Q: How does a small helical binder hold on to a surface where greasy side chains sit among charged and polar ones? The target is a phage gp6-like head-tail connector protein, possibly just one domain of it.

The target sequence: MTAEELLNDVRNYLDITYSDTDGDTKLIGIITRGMAYLDAKAGKTLDYGKEGQSRALLLDYCRYARNSVLELFEQNFHSELIMLRIGVQTDEYAEDNGFI

The starting binder, a 93-residue minibinder: SEDEEKSEKMEKLYDKARKKMRKIKKKHEKELKKAKSIKDLKKVLKKLVKKFKKTILETFEKDGVKITSDQIEEFIAKFAIGIFKEAPKDLNQ

Structure prediction before any mutation:
């Protein structure tokens, strides 16, 4: 999914109910940077449209960024980011060896 | 050279941390062997990751050596995939 396709999900997570074109443009930028950051941490392009760890982390990334506390995100979610990388590598191992 | 000396010190600290992580893994060996799915195994690994991170940070801090978040992530991920490979081959999730 693109950042634009995720916009309403992120707005709902952040309890944003009003129309704000400039705010939405800013939020699309935050989503885009969040996806790039998490893809780099995982070492793979992730699917943010399905329920799971990657989507949960993206929503929290956006919450931290919007509240101007993004510098705290990595330290507060570091174990989850490590598990995100582990999950990608274990899924790839399982696929490569016919377990899934 | 200074780069070679720093690299050798880093490798010694990784080895020390790895030995401690093996002890942590052994302490949780029953939980790892009882895992019946990939989901169960990942749940145990999540608990272990927190302990591994603490051990790595303490090991490096004792010697006054900085380790980056990326280095911690790579080191733990590499160790954890080894645990995953030792799991029963017929895990179906």
């Amino acid at each position: 999914m693109t950042a634009e396709e995720l916009l309403n999900d992120v707005r709902n997570y952040l309890d944003i109910t009003y129309s704000d074109t400039d705010g939405d443009t800013k939020l699309i930028g935050i989503i885009t940077r969040g996806m790039a950051y998490l893809d780099a941490k995982a070492g793979k392009t992730l699917d943010y449209g399905k329920e799971g760890q990657s989507r949960a982390l993206l929503l929290d990334y956006c919450r931290y960024a919007r509240n101007s506390v993004l510098e705290l995100f990595e330290q507060n979610f570091h174990s989850e980011l490590i598990m995100l990388r582990i999950g990608v590598q274990t899924d790839e191992y399982a696929e490569d060896n016919g377990f899934i | 050279s200074e780069d070679e000396e720093k690299s050798e010190k880093m490798e010694k600290l990784y080895d020390k941390a790895r030995k401690k992580m093996r002890k942590i893994k052994k302490k949780h060996e029953k939980e790892l062997k009882k895992a019946k799915s990939i989901k169960d195994l990942k749940k145990v690994l999540k608990k272990l990751v927190k302990k591994f991170k603490k051990t790595i940070l303490e090991t490096f801090e004792k010697d006054g050596v900085k380790i980056t978040s990326d280095q911690i992530e790579e080191f733990i991920a590499k160790f954890a995939i080894g645990i995953f490979k030792e799991a029963p081959k017929d895990l179906n999730q």

A: It has to cover the nonpolar parts while giving nearby charges suitable neighbours. The target offers a mostly helical surface, running from E74 and H78 past I82, M83 and I86 to Y93, with K41 nearby and F99 in a loop. The binder meets it with its second and third helices. All structures and binding effects described here are computed, not measured. Each edit is compared with the best design so far, called the parent sequence.

Q: The first trial is L45E, in the binder's second helix. Does it make the binder weaker?

A: Yes, it is predicted to be far weaker. L45 rests against the target's M83, and with glutamate there the complex has no reliably modelled arrangement. The likely cause is a charge forced into a greasy contact, where it gives up water and gains no partner.

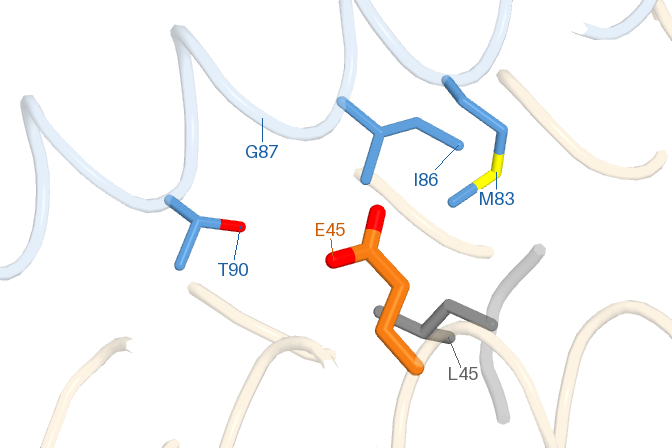
L45E near the target's M83, I86, G87 and T90, with the old side chain gray, the new one orange and target residues blue. These views use one predicted model apiece and draw its polar contacts as dashes; the discussion ignores those that don't recur across predictions.

Q: Is the K46R version a better binder than the parent sequence?

A: No, they are predicted to be on par. Lysine and arginine both lean on the target's M83. Each has a hydrocarbon stem ending in a positive charge, so they can plausibly do the same job.

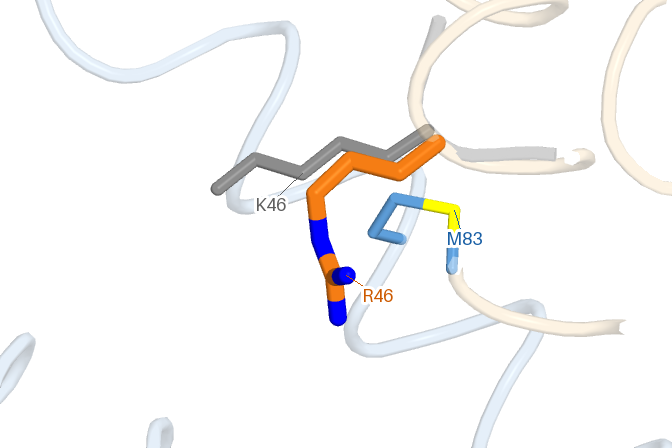
K46R beside the target's M83.

Q: Is A80F, in the third helix, neutral for binding?

A: No, it is predicted to be detrimental. The ring touches the target's I86, as alanine does, but contacts shift elsewhere. The binder's I38 and L41 reach the target, while its S69 and E73 lose hydrogen bonds to the target's E74 and H78, and its I81 leaves T90. This suggests that the ring is too bulky and changes how the helices sit.

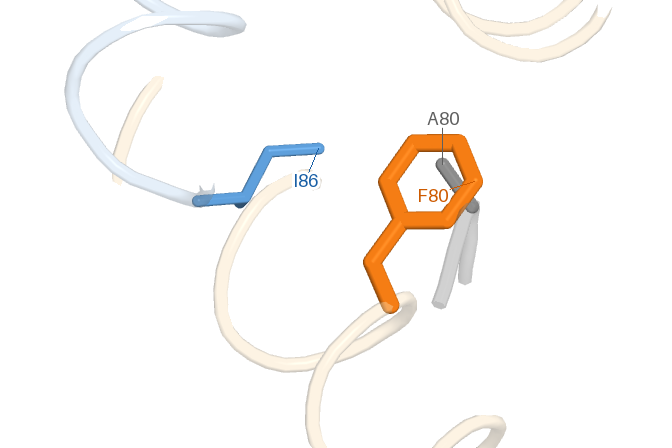
A80F beside the target's I86.

Q: Does K85R strengthen binding?

A: No, predicted binding gets weaker. Both side chains lie against the target's Y93 and carry the same charge, so the contacts leave the loss unexplained.

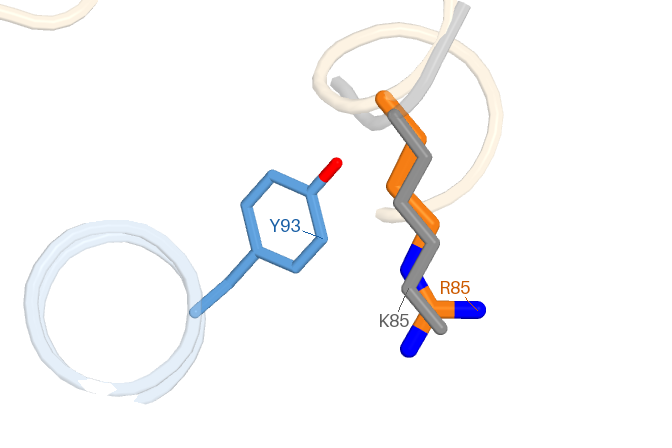
K85R beside the target's Y93.

Q: Does S69F weaken the binder?

A: No, it is predicted to strengthen it. Serine makes a hydrogen bond to the target's E74. Phenylalanine gives that up, spreads across the target's E74, Q75 and H78, and adds a backbone hydrogen bond with H78. Even polar residues have carbon surfaces that a ring can cover, and that coverage probably outweighs both the lost bond and a new closeness between the binder's D70 and the like-charged E74. S69F is carried forward into the parent sequence.

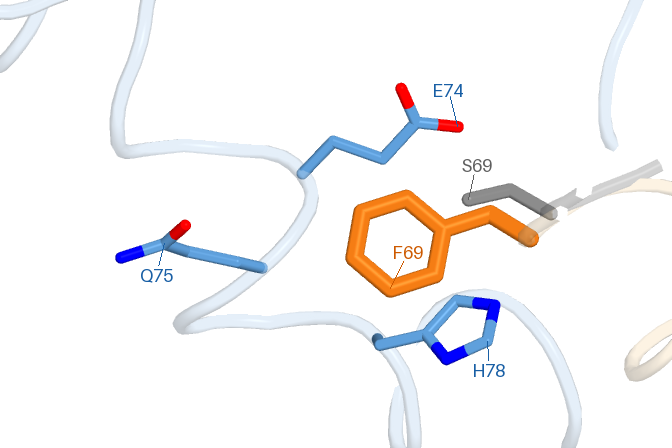
S69F beside the target's E74, Q75 and H78.

Q: Is the K53N version, edited in the second helix, a better binder than this new parent sequence?

A: No, the predictions put them level. Asparagine keeps both the contact and the hydrogen bond that lysine makes with the target's H78. Other contacts shuffle, with the binder's I38 reaching the target's F99 and the binder's E73 losing its hydrogen bond to H78. A positive charge seems optional at this position.

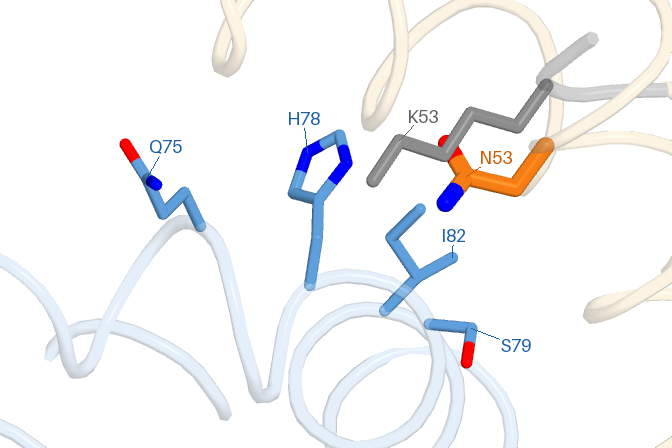
K53N near the target's Q75, H78, S79 and I82.

Q: Is K53T a neutral edit?

A: Yes, it is predicted to be neutral. Threonine still touches the target's H78 but has no hydrogen bond to it, and the binder's F69 loses its backbone bond to H78 too. Meanwhile the binder's I38 gains contact with the target's A94, F99 and I100. Either those bonds are worth little or the new contacts make up for them.

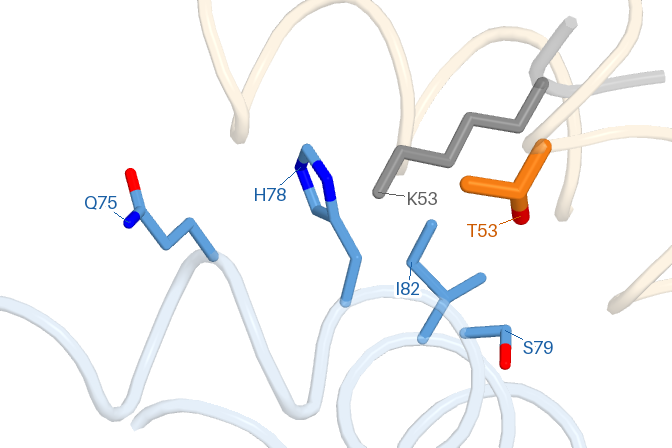
K53T near the target's Q75, H78, S79 and I82.

Q: Does F69D strengthen binding?

A: No, binding is predicted to weaken. Aspartate still touches the target's E74 and H78, but loses the Q75 contact and the backbone hydrogen bond. It also puts a negative charge beside E74. Repulsion and reduced coverage probably both contribute.

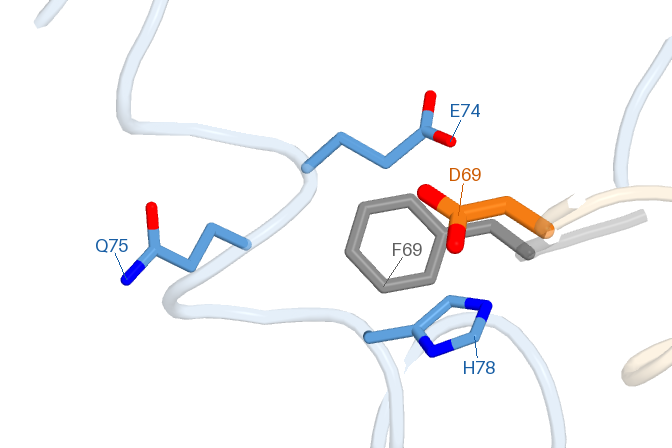
F69D beside the target's E74, Q75 and H78.

Q: Does F84W, further along the third helix, weaken the binder?

A: No, predicted binding is essentially unchanged. Tryptophan keeps phenylalanine's contacts with the target's T90 and Y93, and also touches and hydrogen-bonds to Q89. Among other shifts, however, the binder's A80 leaves the target's I86 and its I81 leaves Q89. The larger ring appears to trade some contacts for others.

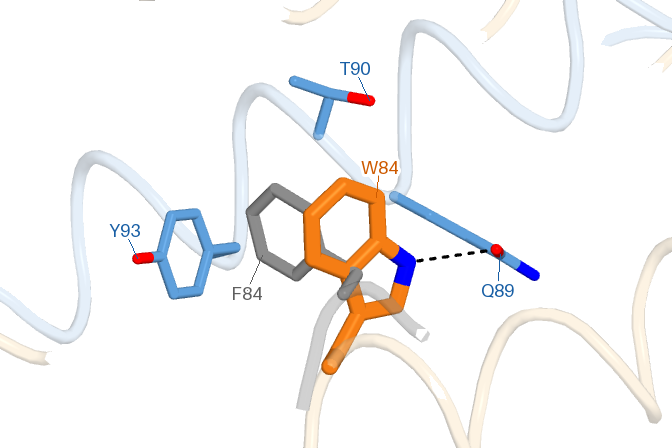
F84W beside the target's Q89, T90 and Y93, with the old binder laid onto the new pose.

Q: Is the A80T version a better binder than the parent sequence?

A: No, they are predicted to be comparable. Threonine sits against the target's I86 as alanine does, with no shifts elsewhere. Taken with A80F, this suggests room for a small side chain but not for an aromatic ring.

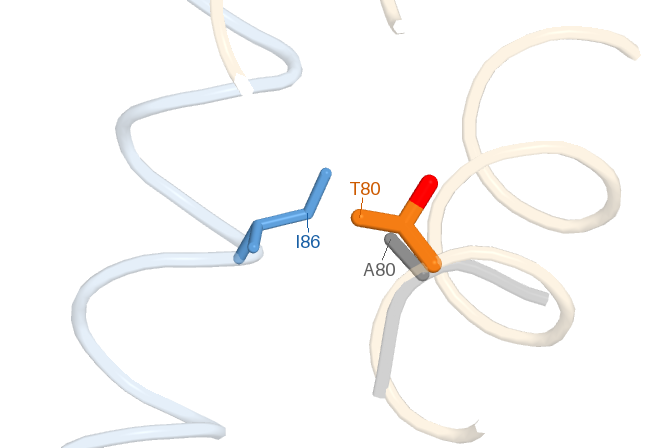
A80T beside the target's I86.

Q: Is K85E neutral for binding?

A: No, the prediction is that it hurts. Glutamate stays against the target's Y93, while the binder's I81 moves from the target's Q89 to Y93. Losing the positive charge is not a sufficient account of this position, since arginine keeps that charge and also does worse.

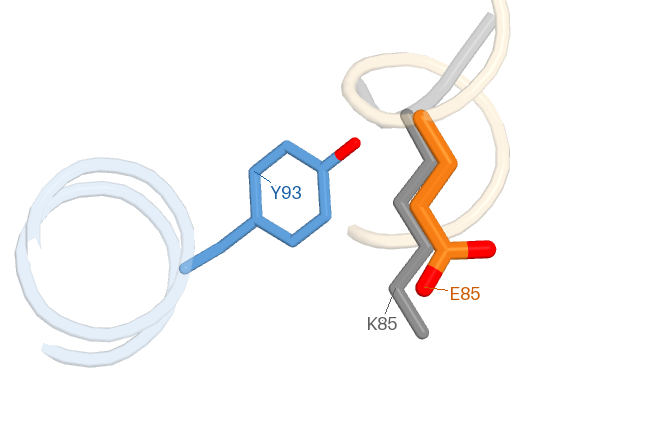
K85E beside the target's Y93.

Q: Does F69R strengthen binding?

A: No, predicted binding stays about the same. Arginine loses the target's Q75, but keeps the E74 and H78 contacts and the backbone hydrogen bond, and forms a salt bridge with E74. Set beside serine and aspartate, phenylalanine and arginine suggest that this spot suits a large side chain with no negative charge. The parent sequence keeps F69.

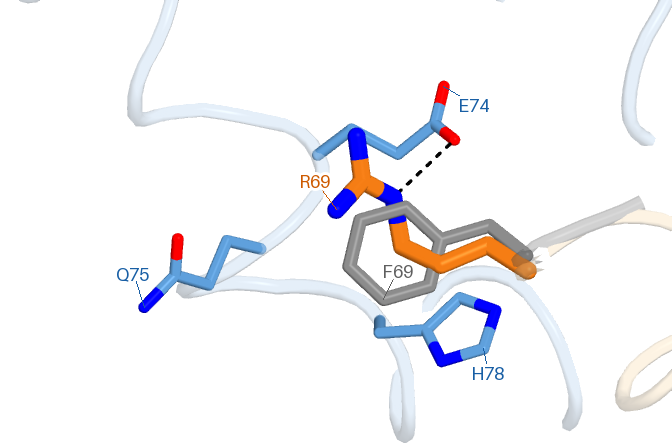
F69R beside the target's E74, Q75 and H78.

Q: Does A77G, in the third helix, weaken the binder?

A: Yes, it is predicted to be weaker. Alanine's methyl group rests on the target's R85, whereas glycine loses that contact and only grazes I86. The binder's V49 and I81 also lose the target's M83 and T90, respectively, though its K42 picks up M83. Glycine probably leaves a gap, and its flexibility may loosen the helix.

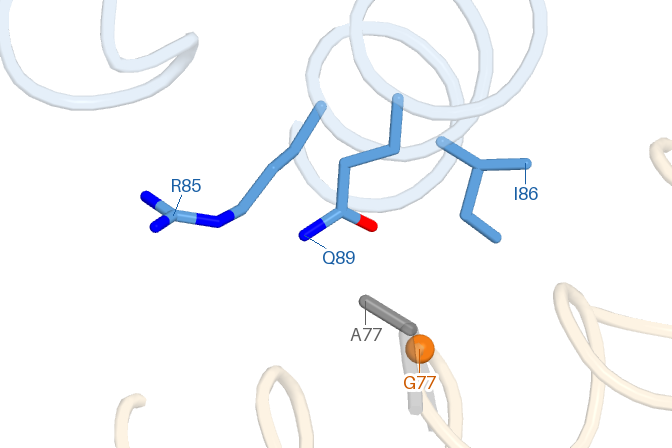
A77G near the target's R85, I86 and Q89.

Q: Is the K53Q version a better binder than the parent sequence?

A: No, it is predicted to be a poorer one. Glutamine touches and hydrogen-bonds to the target's H78 just as lysine does, so the contacts offer no reason. Since threonine is tolerated without that bond, its presence is a poor guide to the outcome here.

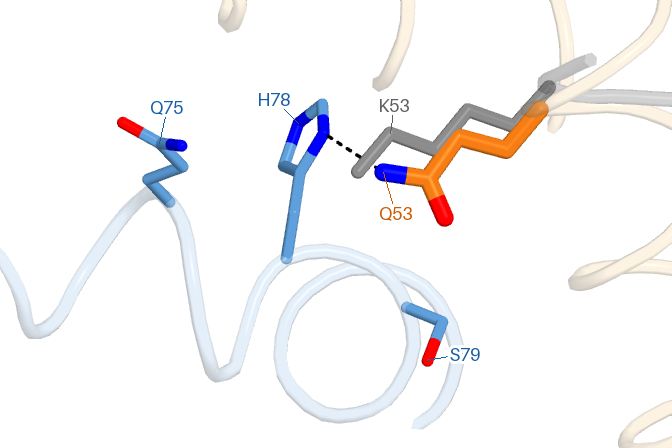
K53Q near the target's Q75, H78 and S79.

Q: Is P88V, toward the end of the third helix, a neutral edit?

A: No, it is predicted to be beneficial. Proline has no steady contact with the target, while valine settles against the target's F99. A branched hydrocarbon suits that aromatic ring, and may extend the nonpolar interface out to the loop. Removing proline could also make the helix more regular, and this trial cannot separate the two effects. P88V joins S69F in the parent sequence.

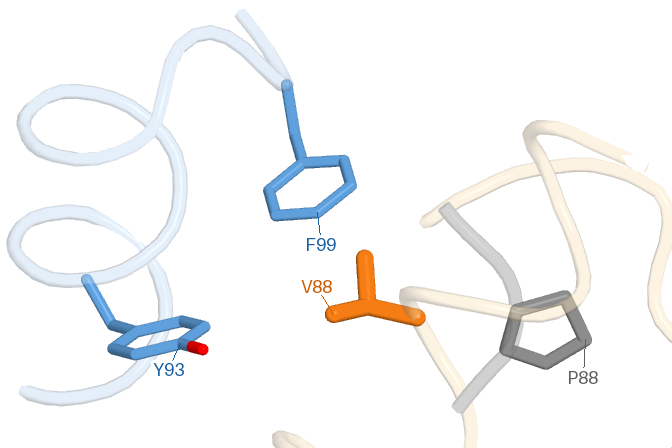
P88V near the target's Y93 and F99, with the old binder laid onto the new pose.

Q: Does K89P strengthen binding?

A: No, it is predicted to stay much the same. In this parent sequence lysine only brushes the target's F99, and proline makes fuller contact. That brings no clear gain, perhaps because the binder's V88 already engages the ring, or because proline carries a cost in a helix.

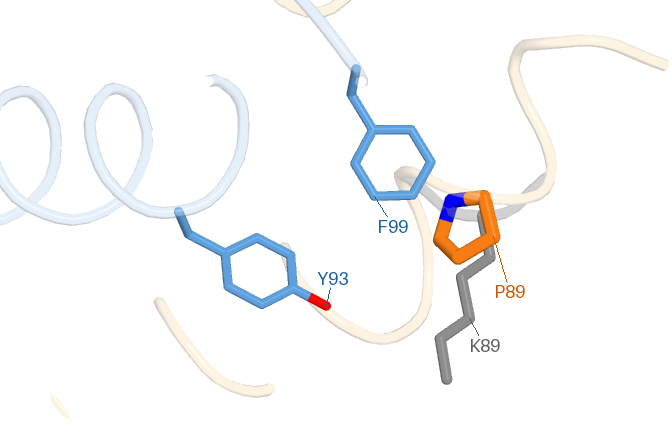
K89P near the target's Y93 and F99.

Q: Does N92D weaken the binder?

A: No, predicted binding is about unchanged. Asparagine and aspartate both just skim the target's F99. At the fringe of the interface, the new charge can probably stay in water.

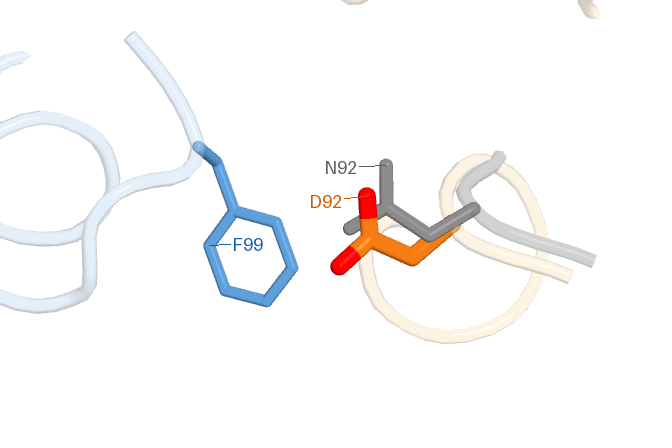
N92D near the target's F99.

Q: With V88 now in place, is the K85E version a better binder than the parent sequence?

A: No, they are predicted to be on par. Lysine and glutamate again both lie against the target's Y93. The same edit is unfavourable before P88V, but this time the binder's I81 does not shift. Its effect may depend on neighbouring residues, although the contacts do not establish why. K85 stays.

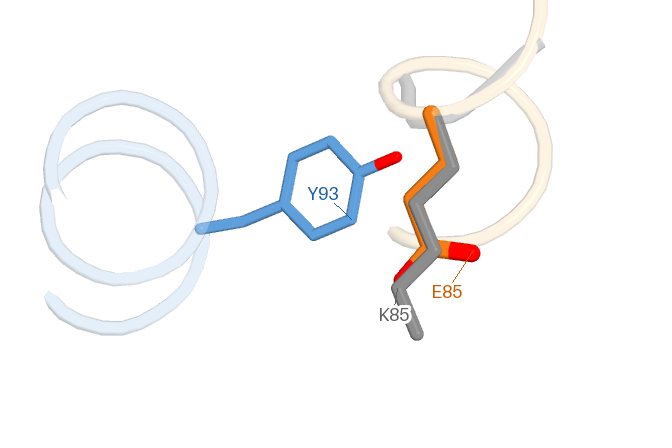
K85E beside the target's Y93, in the binder carrying V88.

Q: Which design is best overall?

A: The one carrying S69F and P88V. It is predicted to bind better than the starting binder, and its interface is modelled with confidence.

Its sequence: SEDEEKSEKMEKLYDKARKKMRKIKKKHEKELKKAKSIKDLKKVLKKLVKKFKKTILETFEKDGVKITFDQIEEFIAKFAIGIFKEAVKDLNQ

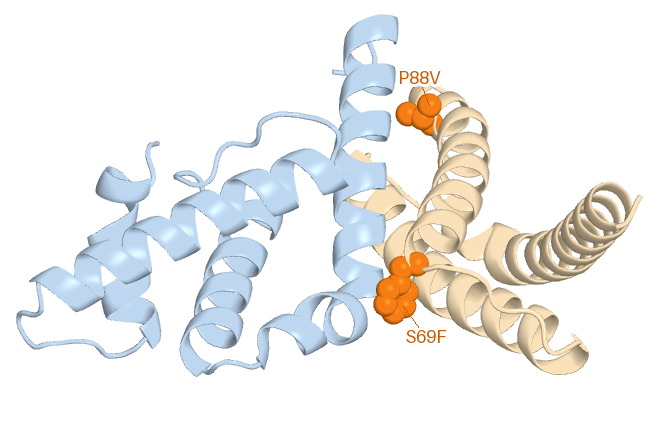
The whole final complex, with the target pale blue, the binder pale orange and the side chains that differ from the start as orange spheres.

Q: What does this target want from a binder?

A: The predictions favor a close-fitting, largely nonpolar helical face with good coverage at both ends. At one end, binder position 69 needs a large side chain over the target's E74 and H78, either phenylalanine or arginine. At the other, valine at binder position 88 suits the target's F99.

Between them, the binder's V49, I76 and I81 cover the target's I82, M83 and I86, and its D70 and E73 form salt bridges with the target's K41, though no trial tests these residues directly. Binder position 84 takes phenylalanine or tryptophan against the target's T90 and Y93. Small residues fit in the middle of the binder's face: alanine at 77, and alanine or threonine at 80. Lysine is a sound choice at binder positions 46, 53 and 85, while 89 and 92 tolerate the edits tried.

In the binder, the predictions argue most strongly against glutamate in place of L45, even though that leucine is not among the final model's contacts. They also disfavor aspartate at 69, glycine at 77 and a bulky ring at 80. Glutamine at 53 and arginine at 85 fare worse for no evident reason, and glutamate at 85 is neutral at best.